# Changing a nanobody against an actinomycete target

The target is annotated as acetyl-CoA carboxylase, biotin carboxylase subunit/minimal PKS acyl carrier protein, from Actinomycetes.

Target sequence, possibly a single domain: MRFTIDDLMQLLVSKVGLPSDMRTQDPGKTFGDLGLDSLAFLQLQSELQEAYGFELPDDRPLAFSVGDMTAAINERLSRDEEPAA

Starting nanobody, numbered sequentially along the chain: QVQLQESGGGLVMTGGSLRLSCAVSGRGLGRYAIAWFRQAPGKEREFVSGMSPSGRRTYSADSVKDRFTISRDKTKNTVYLQMNSLKPEDTAVYYCAAAFFLEILIDYPGSPNIYWGQGTQVTVSS

Here is the predicted structure of the unmutated complex.
């Protein structure tokens, strides 16, 4: 099971307020490079909690690259091989 | 990867009921949002009803929300669509689909990252 940068972009546009023209496939782009703020990061955390019951590290949310975010999400999904619900 | 197998379609009279099943392979139930779509001849495929990976949140299209109910049975790895008060305009091929978030299914149904079932025909006769 593999969560992709494209899945992340679709979620950010749908629920977090990313403009569709700011979508990227560049894993080096950070959350802040996308023009998103700390409130947007909290919204992302809320979506992850609702769907899967986990949160991302939040010590420097705007410096979190989309590549590292995608990897962190995949790592959390692989820890729990049982359904979260 | 996940595989989806729909069943339960058939011919039913106007006003009748039908329950569709979507068997979800492996550990896909709880790892994906699951939604039902339908496609009538000559029309675009449209969202019908969906459920978040946790099962705690559901969303249904306005045209069906008073008549169709989505549910699941985790012990059978199956998602159901209970369709009541069926009308001829509900005639379509019904598909189940999976994505990591319900919003992907609602807002980006053309995404190449969506897993699709084969479809089951529902025909509602007068």
């Amino acid at each position: 099971m593999r969560f992709t940068i494209d899945d992340l972009m679709q979620l950010l546009v749908s629920k977090v307020g990313l403009p569709s023209d700011m979508r990227t496939q560049d894993p080096g782009k950070t959350f802040g490079d996308l023009g998103l703020d700390s409130l947007a990061f909290l919204q992302l955390q809320s979506e992850l909690q609702e769907a899967y019951g986990f949160e991302l590290p939040d010590d420097r949310p705007l410096a979190f690259s989309v590549g590292d975010m995608t990897a962190a999400i995949n790592e959390r999904l692989s820890r729990d091989e049982e359904p979260a619900a | 990867q996940v595989q989806l197998q729909e069943s339960g379609g058939g011919l039913v009279m106007t006003g009748g009921s039908l329950r569709l099943s979507c068997a979800v392979s492996g550990r896909g139930l709880g790892r994906y949002a699951i939604a039902w779509f339908r496609q009538a001849p000559g029309k675009e495929r449209e969202f019908v009803s969906g459920m978040s990976p946790s099962g705690r949140r559901t969303y249904s299209a306005d045209s069906v929300k008073d008549r169709f109910t989505i549910s699941r049975d985790k012990t059978k790895n199956t998602v159901y669509l209970q369709m009541n008060s069926l009308k001829p305009e509900d005639t379509a091929v019904y598909y189940c689909a999976a994505a990591f978030f319900l919003e992907i299914l609602i807002d980006y149904p053309g995404s190449p990252n969506i897993y699709w079932g084969q479809g089951t025909q529902v025909t509602v006769s007068s």

All structures and effects described here are computed predictions, not measurements.

## S54L and F101V

Problem: Are S54L and F101V bad news for predicted binding, compared with the starting design as the reference?

Solution: No, very good news: predicted binding rises sharply, and this candidate becomes the reference. In CDR2, S54 hydrogen-bonds to target E50. Leucine gives that up, keeps the backbone hydrogen bond to target A51, and packs against target A51 and Y52. In CDR3, F101 touches target F3, L11, L48, A51 and Y52, while the smaller valine retains only L11. Leucine may take over nonpolar surface that the ring vacates, but neither change is tested alone.

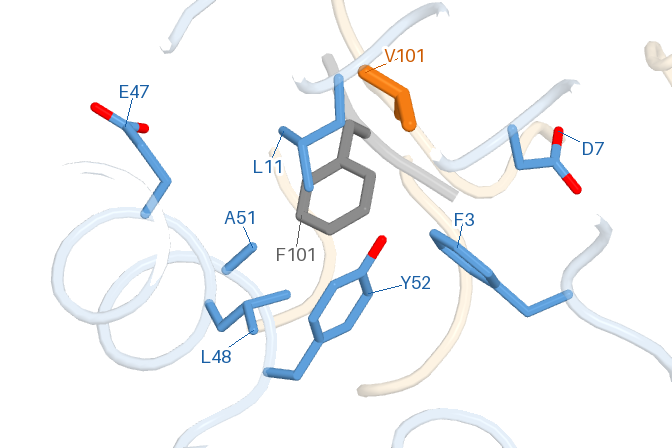
F101V near target F3, L11, A51 and Y52, with the old side chain gray, the new one orange and target residues blue. Throughout, dashed lines are the polar contacts of just the one model drawn; the text follows the consensus of the predictions, so the two can differ.

## F100M

Problem: Would ordering F100M give me a better predicted binder than the reference?

Solution: No, a worse one, so the reference stays. In CDR3, F100 lies against target M1, R2, F3, D7 and L77. Methionine keeps F3, D7 and a backbone hydrogen bond to target Y52, but loses the rest. Its narrower side chain probably covers less of the target in this setting.

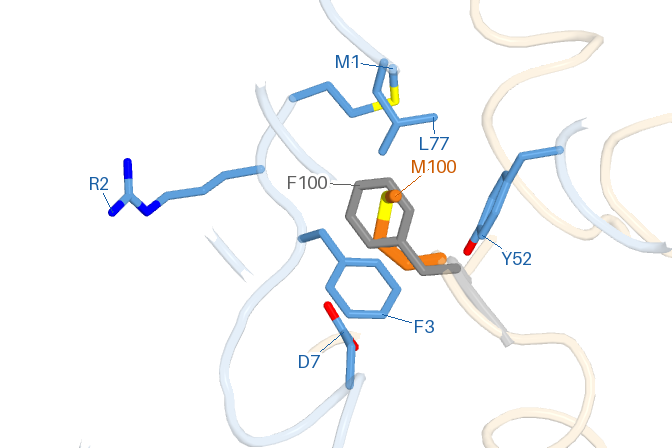
F100M near target M1, R2, F3, D7, Y52 and L77.

## F100M and I104V

Problem: What would you expect F100M together with I104V to do to binding strength?

Solution: Probably strengthen it, and both changes enter the reference. Binder M100 lacks phenylalanine's contact with target L77, but now reaches target M1 and R2 as well as F3 and D7. Further along CDR3, valine packs on target Q10 just as isoleucine does. Since F100M alone is unfavorable, I104V makes the difference in this background, perhaps because a shorter side chain lets the loop settle better.

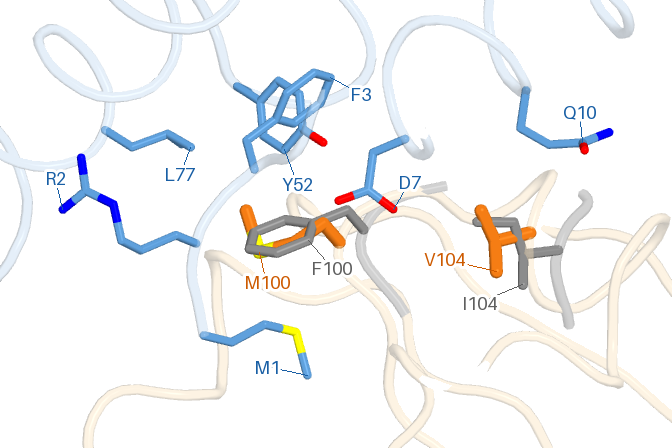
F100M and I104V near target M1, R2, F3, D7 and Q10.

## Y32D

Problem: Is Y32D bad news for predicted binding?

Solution: Yes, it suffers badly, and the reference stands. Y32 in CDR1 only grazes target M1, yet aspartate leaves the complex without a reliable pose. So faint a contact does not explain the loss. The ring may support the binder's own loops, or a negative charge may be unwelcome beside this acidic target.

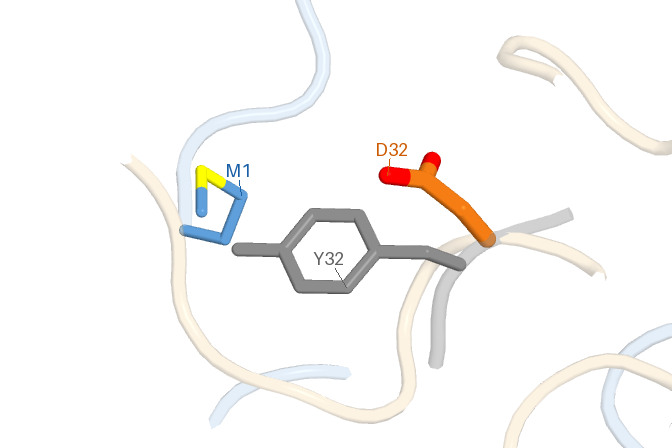
Y32D beside target M1.

## R31Y and Y108I

Problem: Would ordering R31Y with Y108I give me a better predicted binder?

Solution: No, a much worse one, and neither is kept. R31 in CDR1 forms a salt bridge with target D80 and hydrogen-bonds to the backbone of target Y52. Tyrosine loses both, bonding instead to the backbone of target D80, E81 and E82, and the pose shifts. In CDR3, I108 packs on target Q10, which Y108 only brushes. Losing a positive charge beside the acidic tail may matter, though the changes cannot be separated.

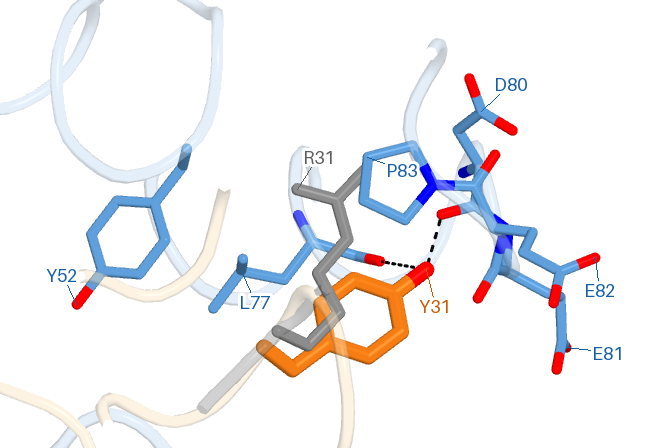
R31Y near target Y52, L77, D80, E81, E82 and P83.

## E103H

Problem: What would you expect E103H to do to binding strength?

Solution: Probably weaken it, so the reference is unchanged. Glutamate and histidine at this CDR3 position both pack on target S14 and K15, and binder Y59 gains a hydrogen bond to K15. These contacts do not explain the decline. Histidine may surrender a general attraction to the lysine without adding useful packing.

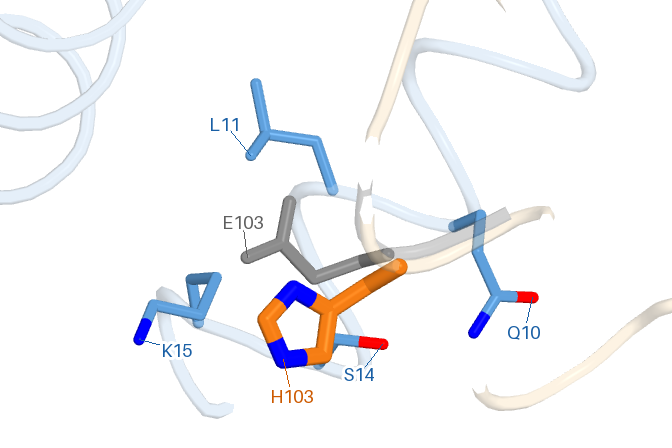
E103H near target Q10, L11, S14 and K15.

## E103Y

Problem: Is E103Y bad news for predicted binding?

Solution: No, good news: it improves, and E103Y joins the reference. Tyrosine keeps glutamate's contacts with target S14 and K15 and also reaches L11 on the same helix. Binder R31 gains a hydrogen bond to the backbone of target D80. A large ring can cover both leucine and the carbon chain of lysine, which plausibly outweighs losing the charge.

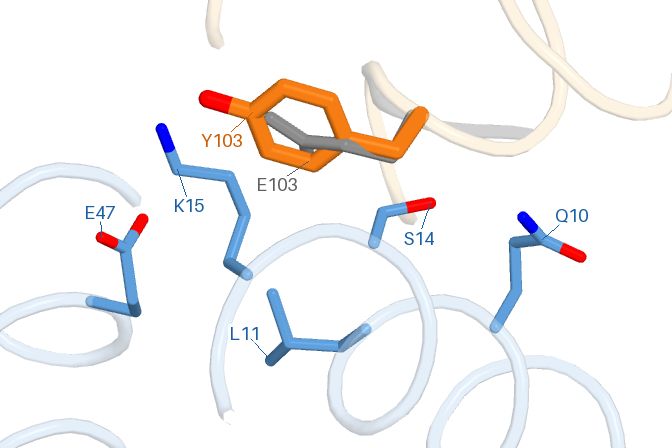
E103Y near target L11, S14, K15 and E47.

## Y103V and Y108V

Problem: Would ordering Y103V with Y108V give me a better predicted binder?

Solution: No, a worse one, so both tyrosines stay. Binder V103 still touches target L11, S14 and K15 and adds Q10, while V108 preserves the Q10 contact of Y108. However, binder V101 loses target D7 and L11, and binder R31 loses its bond to target D80. Smaller side chains may seat CDR3 less snugly, though either change could be responsible.

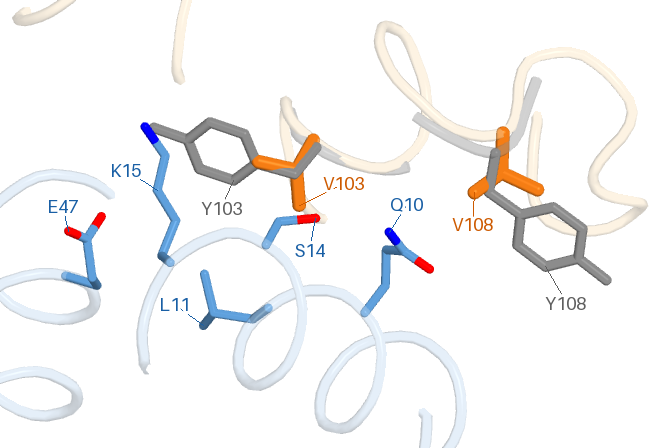
Y103V and Y108V near target Q10, L11, S14 and K15.

## V101P and V104D

Problem: What would you expect V101P with V104D to do to binding strength?

Solution: Probably weaken it greatly, and the reference holds. Binder V101 packs on target F3, D7 and L11, and binder V104 on target Q10. With both replaced, no dependable pose emerges. Proline could distort CDR3, while aspartate could bring a negative charge near target D7. Either might be enough.

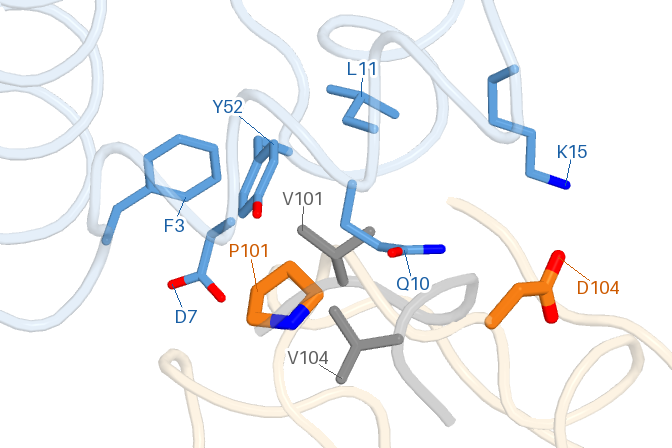
V101P and V104D near target F3, D7, Q10 and L11.

## L54S and V104A

Problem: Are L54S and V104A bad news for predicted binding?

Solution: Yes, it suffers, and both are dropped. Serine recovers its hydrogen bonds to target E50 but gives up leucine's packing on target A51 and Y52. Alanine scarcely reaches target Q10, which valine packs against. Binder R56 and R57 also lose some contacts around target Q49 and E50. The recovered hydrogen bonds apparently cannot offset these combined losses.

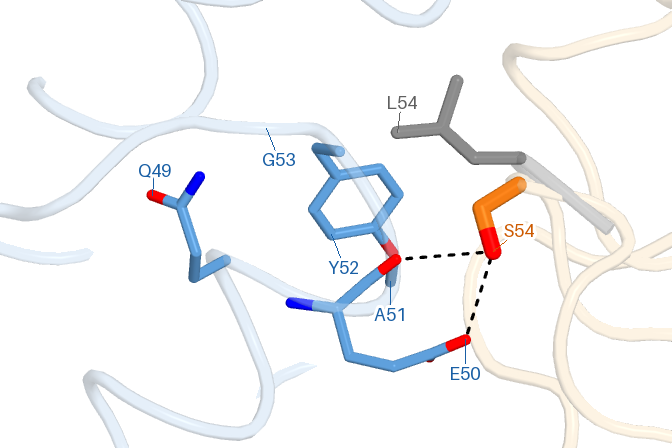
L54S near target E50, A51 and Y52.

## Y32F and V104G

Problem: Would ordering Y32F with V104G give me a better predicted binder?

Solution: No, a far worse one, and the reference remains. Binder Y32 only skims target R2, whereas phenylalanine packs on target M1. Glycine removes the valine side chain and nearly all contact with target Q10. Binder R31 loses its hydrogen bond to target D80, and binder S52 and R57 lose theirs to target E50. This pair alone cannot show which change is costly.

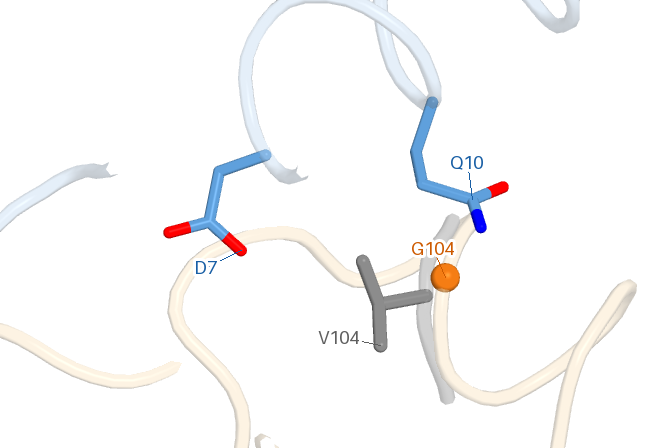
V104G near target D7 and Q10.

## M100P

Problem: What would you expect M100P to do to binding strength?

Solution: Probably weaken it severely, so methionine stays. Binder M100 packs on target R2 and F3 and makes a backbone hydrogen bond to target Y52. With proline, the binder has no convincing placement. Proline lacks a backbone NH and restricts the loop's shape, so it may disrupt a bond that both phenylalanine and methionine preserve.

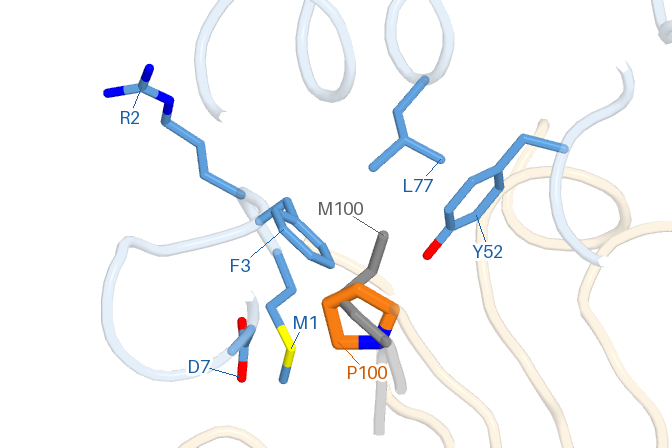
M100P near target R2, F3 and Y52.

## V104G

Problem: Is V104G by itself bad news for predicted binding?

Solution: Yes, it falls steeply, and valine is retained. Packing on target Q10 again almost vanishes, and binder S52 loses its hydrogen bond to target E50, although binder R31 gains a salt bridge to target E81. Glycine probably leaves a gap and loosens CDR3. It is sufficient for a large loss, so the earlier pair says little about Y32F.

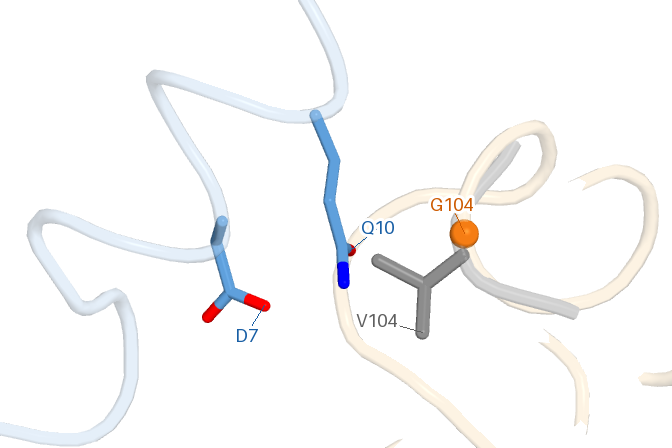
V104G beside target D7 and Q10.

## R31L and R56Y

Problem: Would ordering R31L with R56Y give me a better predicted binder?

Solution: No, a much worse one, and both arginines stay. Binder R31 hydrogen-bonds to the backbone of target D80. R56, in CDR2, bonds to the backbone of target Q49 and packs on target E50. Their replacement yields no trustworthy pose. Removing positive charge near acidic surfaces is a plausible cause, but each change's share is unknown.

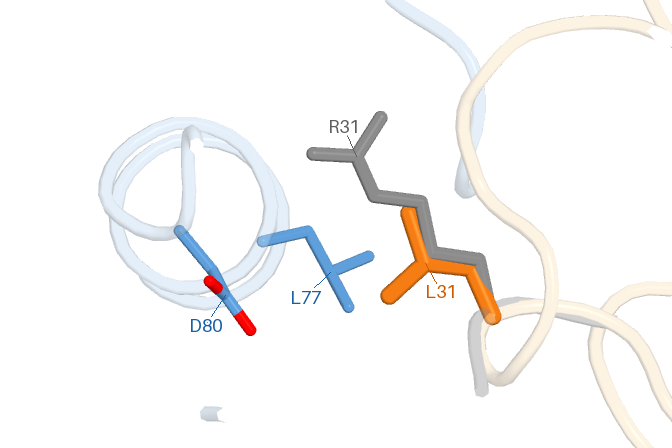
R31L, laid onto the reference pose, near target L77 and D80.

## P53L

Problem: What would you expect P53L to do to binding strength?

Solution: Probably weaken it a great deal, so the reference is kept. P53 in CDR2 rests against target A51 and Y52, and with leucine the pose becomes uncertain. Although both are nonpolar, proline is compact and rigid. Leucine may crowd the site or relax the turn that positions binder L54.

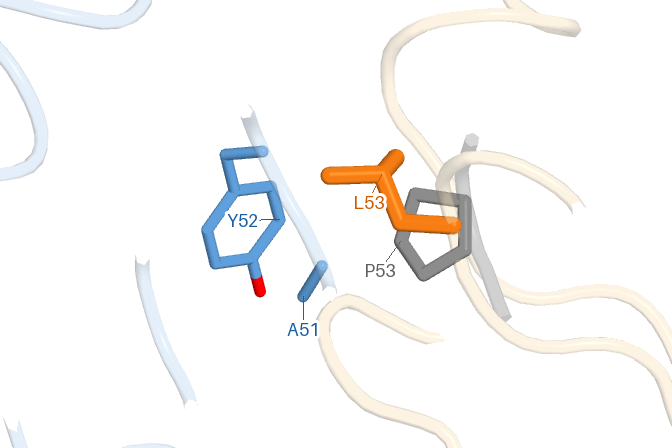
P53L, laid onto the reference pose, near target A51 and Y52.

## Y103A

Problem: Is Y103A bad news for predicted binding?

Solution: Yes, it declines, and tyrosine stays. Binder Y103 packs on target L11, S14 and K15, whereas alanine loses L11 and only brushes target Q10, S14 and K15. This suggests that tyrosine contributes through the surface its ring covers.

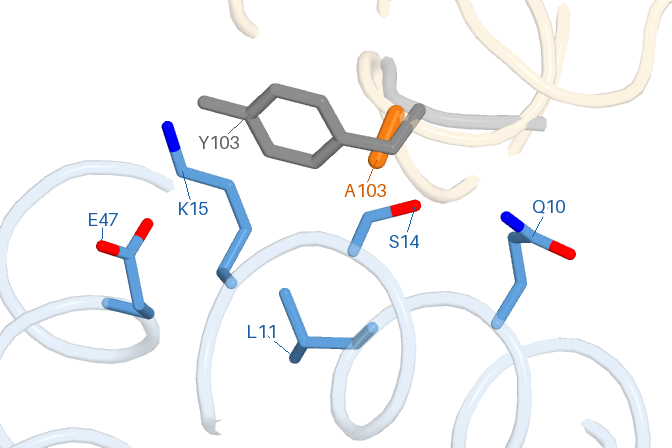
Y103A near target Q10, L11, S14 and K15.

## What this target wants from a binder

The best design carries S54L, F100M, F101V, E103Y and I104V. It has a confidently modelled interface and is predicted to bind far better than the start.

Its sequence is: QVQLQESGGGLVMTGGSLRLSCAVSGRGLGRYAIAWFRQAPGKEREFVSGMSPLGRRTYSADSVKDRFTISRDKTKNTVYLQMNSLKPEDTAVYYCAAAMVLYVLIDYPGSPNIYWGQGTQVTVSS

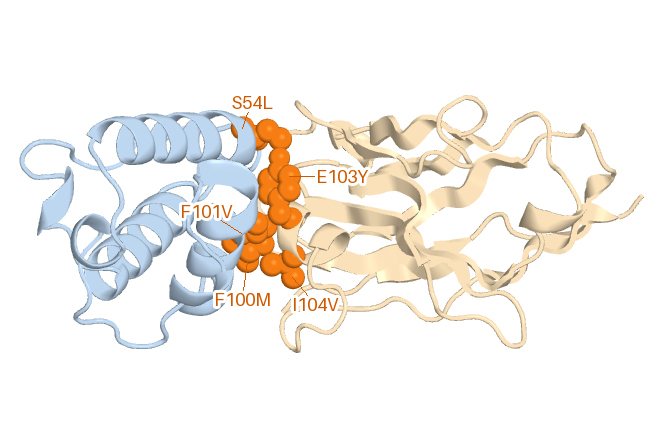
The final complex, with the target pale blue, the binder pale orange and side chains that differ from the start as orange spheres.

The predictions favor a CDR3 that covers the target's N-terminal loop and adjoining helix with uncharged side chains of well-matched size. Binder V101 lies on target F3, D7 and L11, and the large ring of binder Y103 spans target L11, S14 and K15. Binder position 104 suits a small branched side chain against target Q10. Binder M100 covers target R2 and F3 and bonds to target Y52 through its backbone, but is favored only alongside V104.

In CDR2, the predictions favor rigid P53 and nonpolar L54 against target A51 and Y52. They also support keeping binder R31, R56 and R57 near the acidic stretches around target D80 and E50, although the evidence for R31 and R56 comes from paired changes and R57 is never varied.

The clearest things to avoid in the binder are aspartate at 32, leucine at 53, proline at 100 and glycine at 104. Histidine or alanine at 103 carries a smaller predicted cost, and V101P with V104D is strongly disfavored as a pair.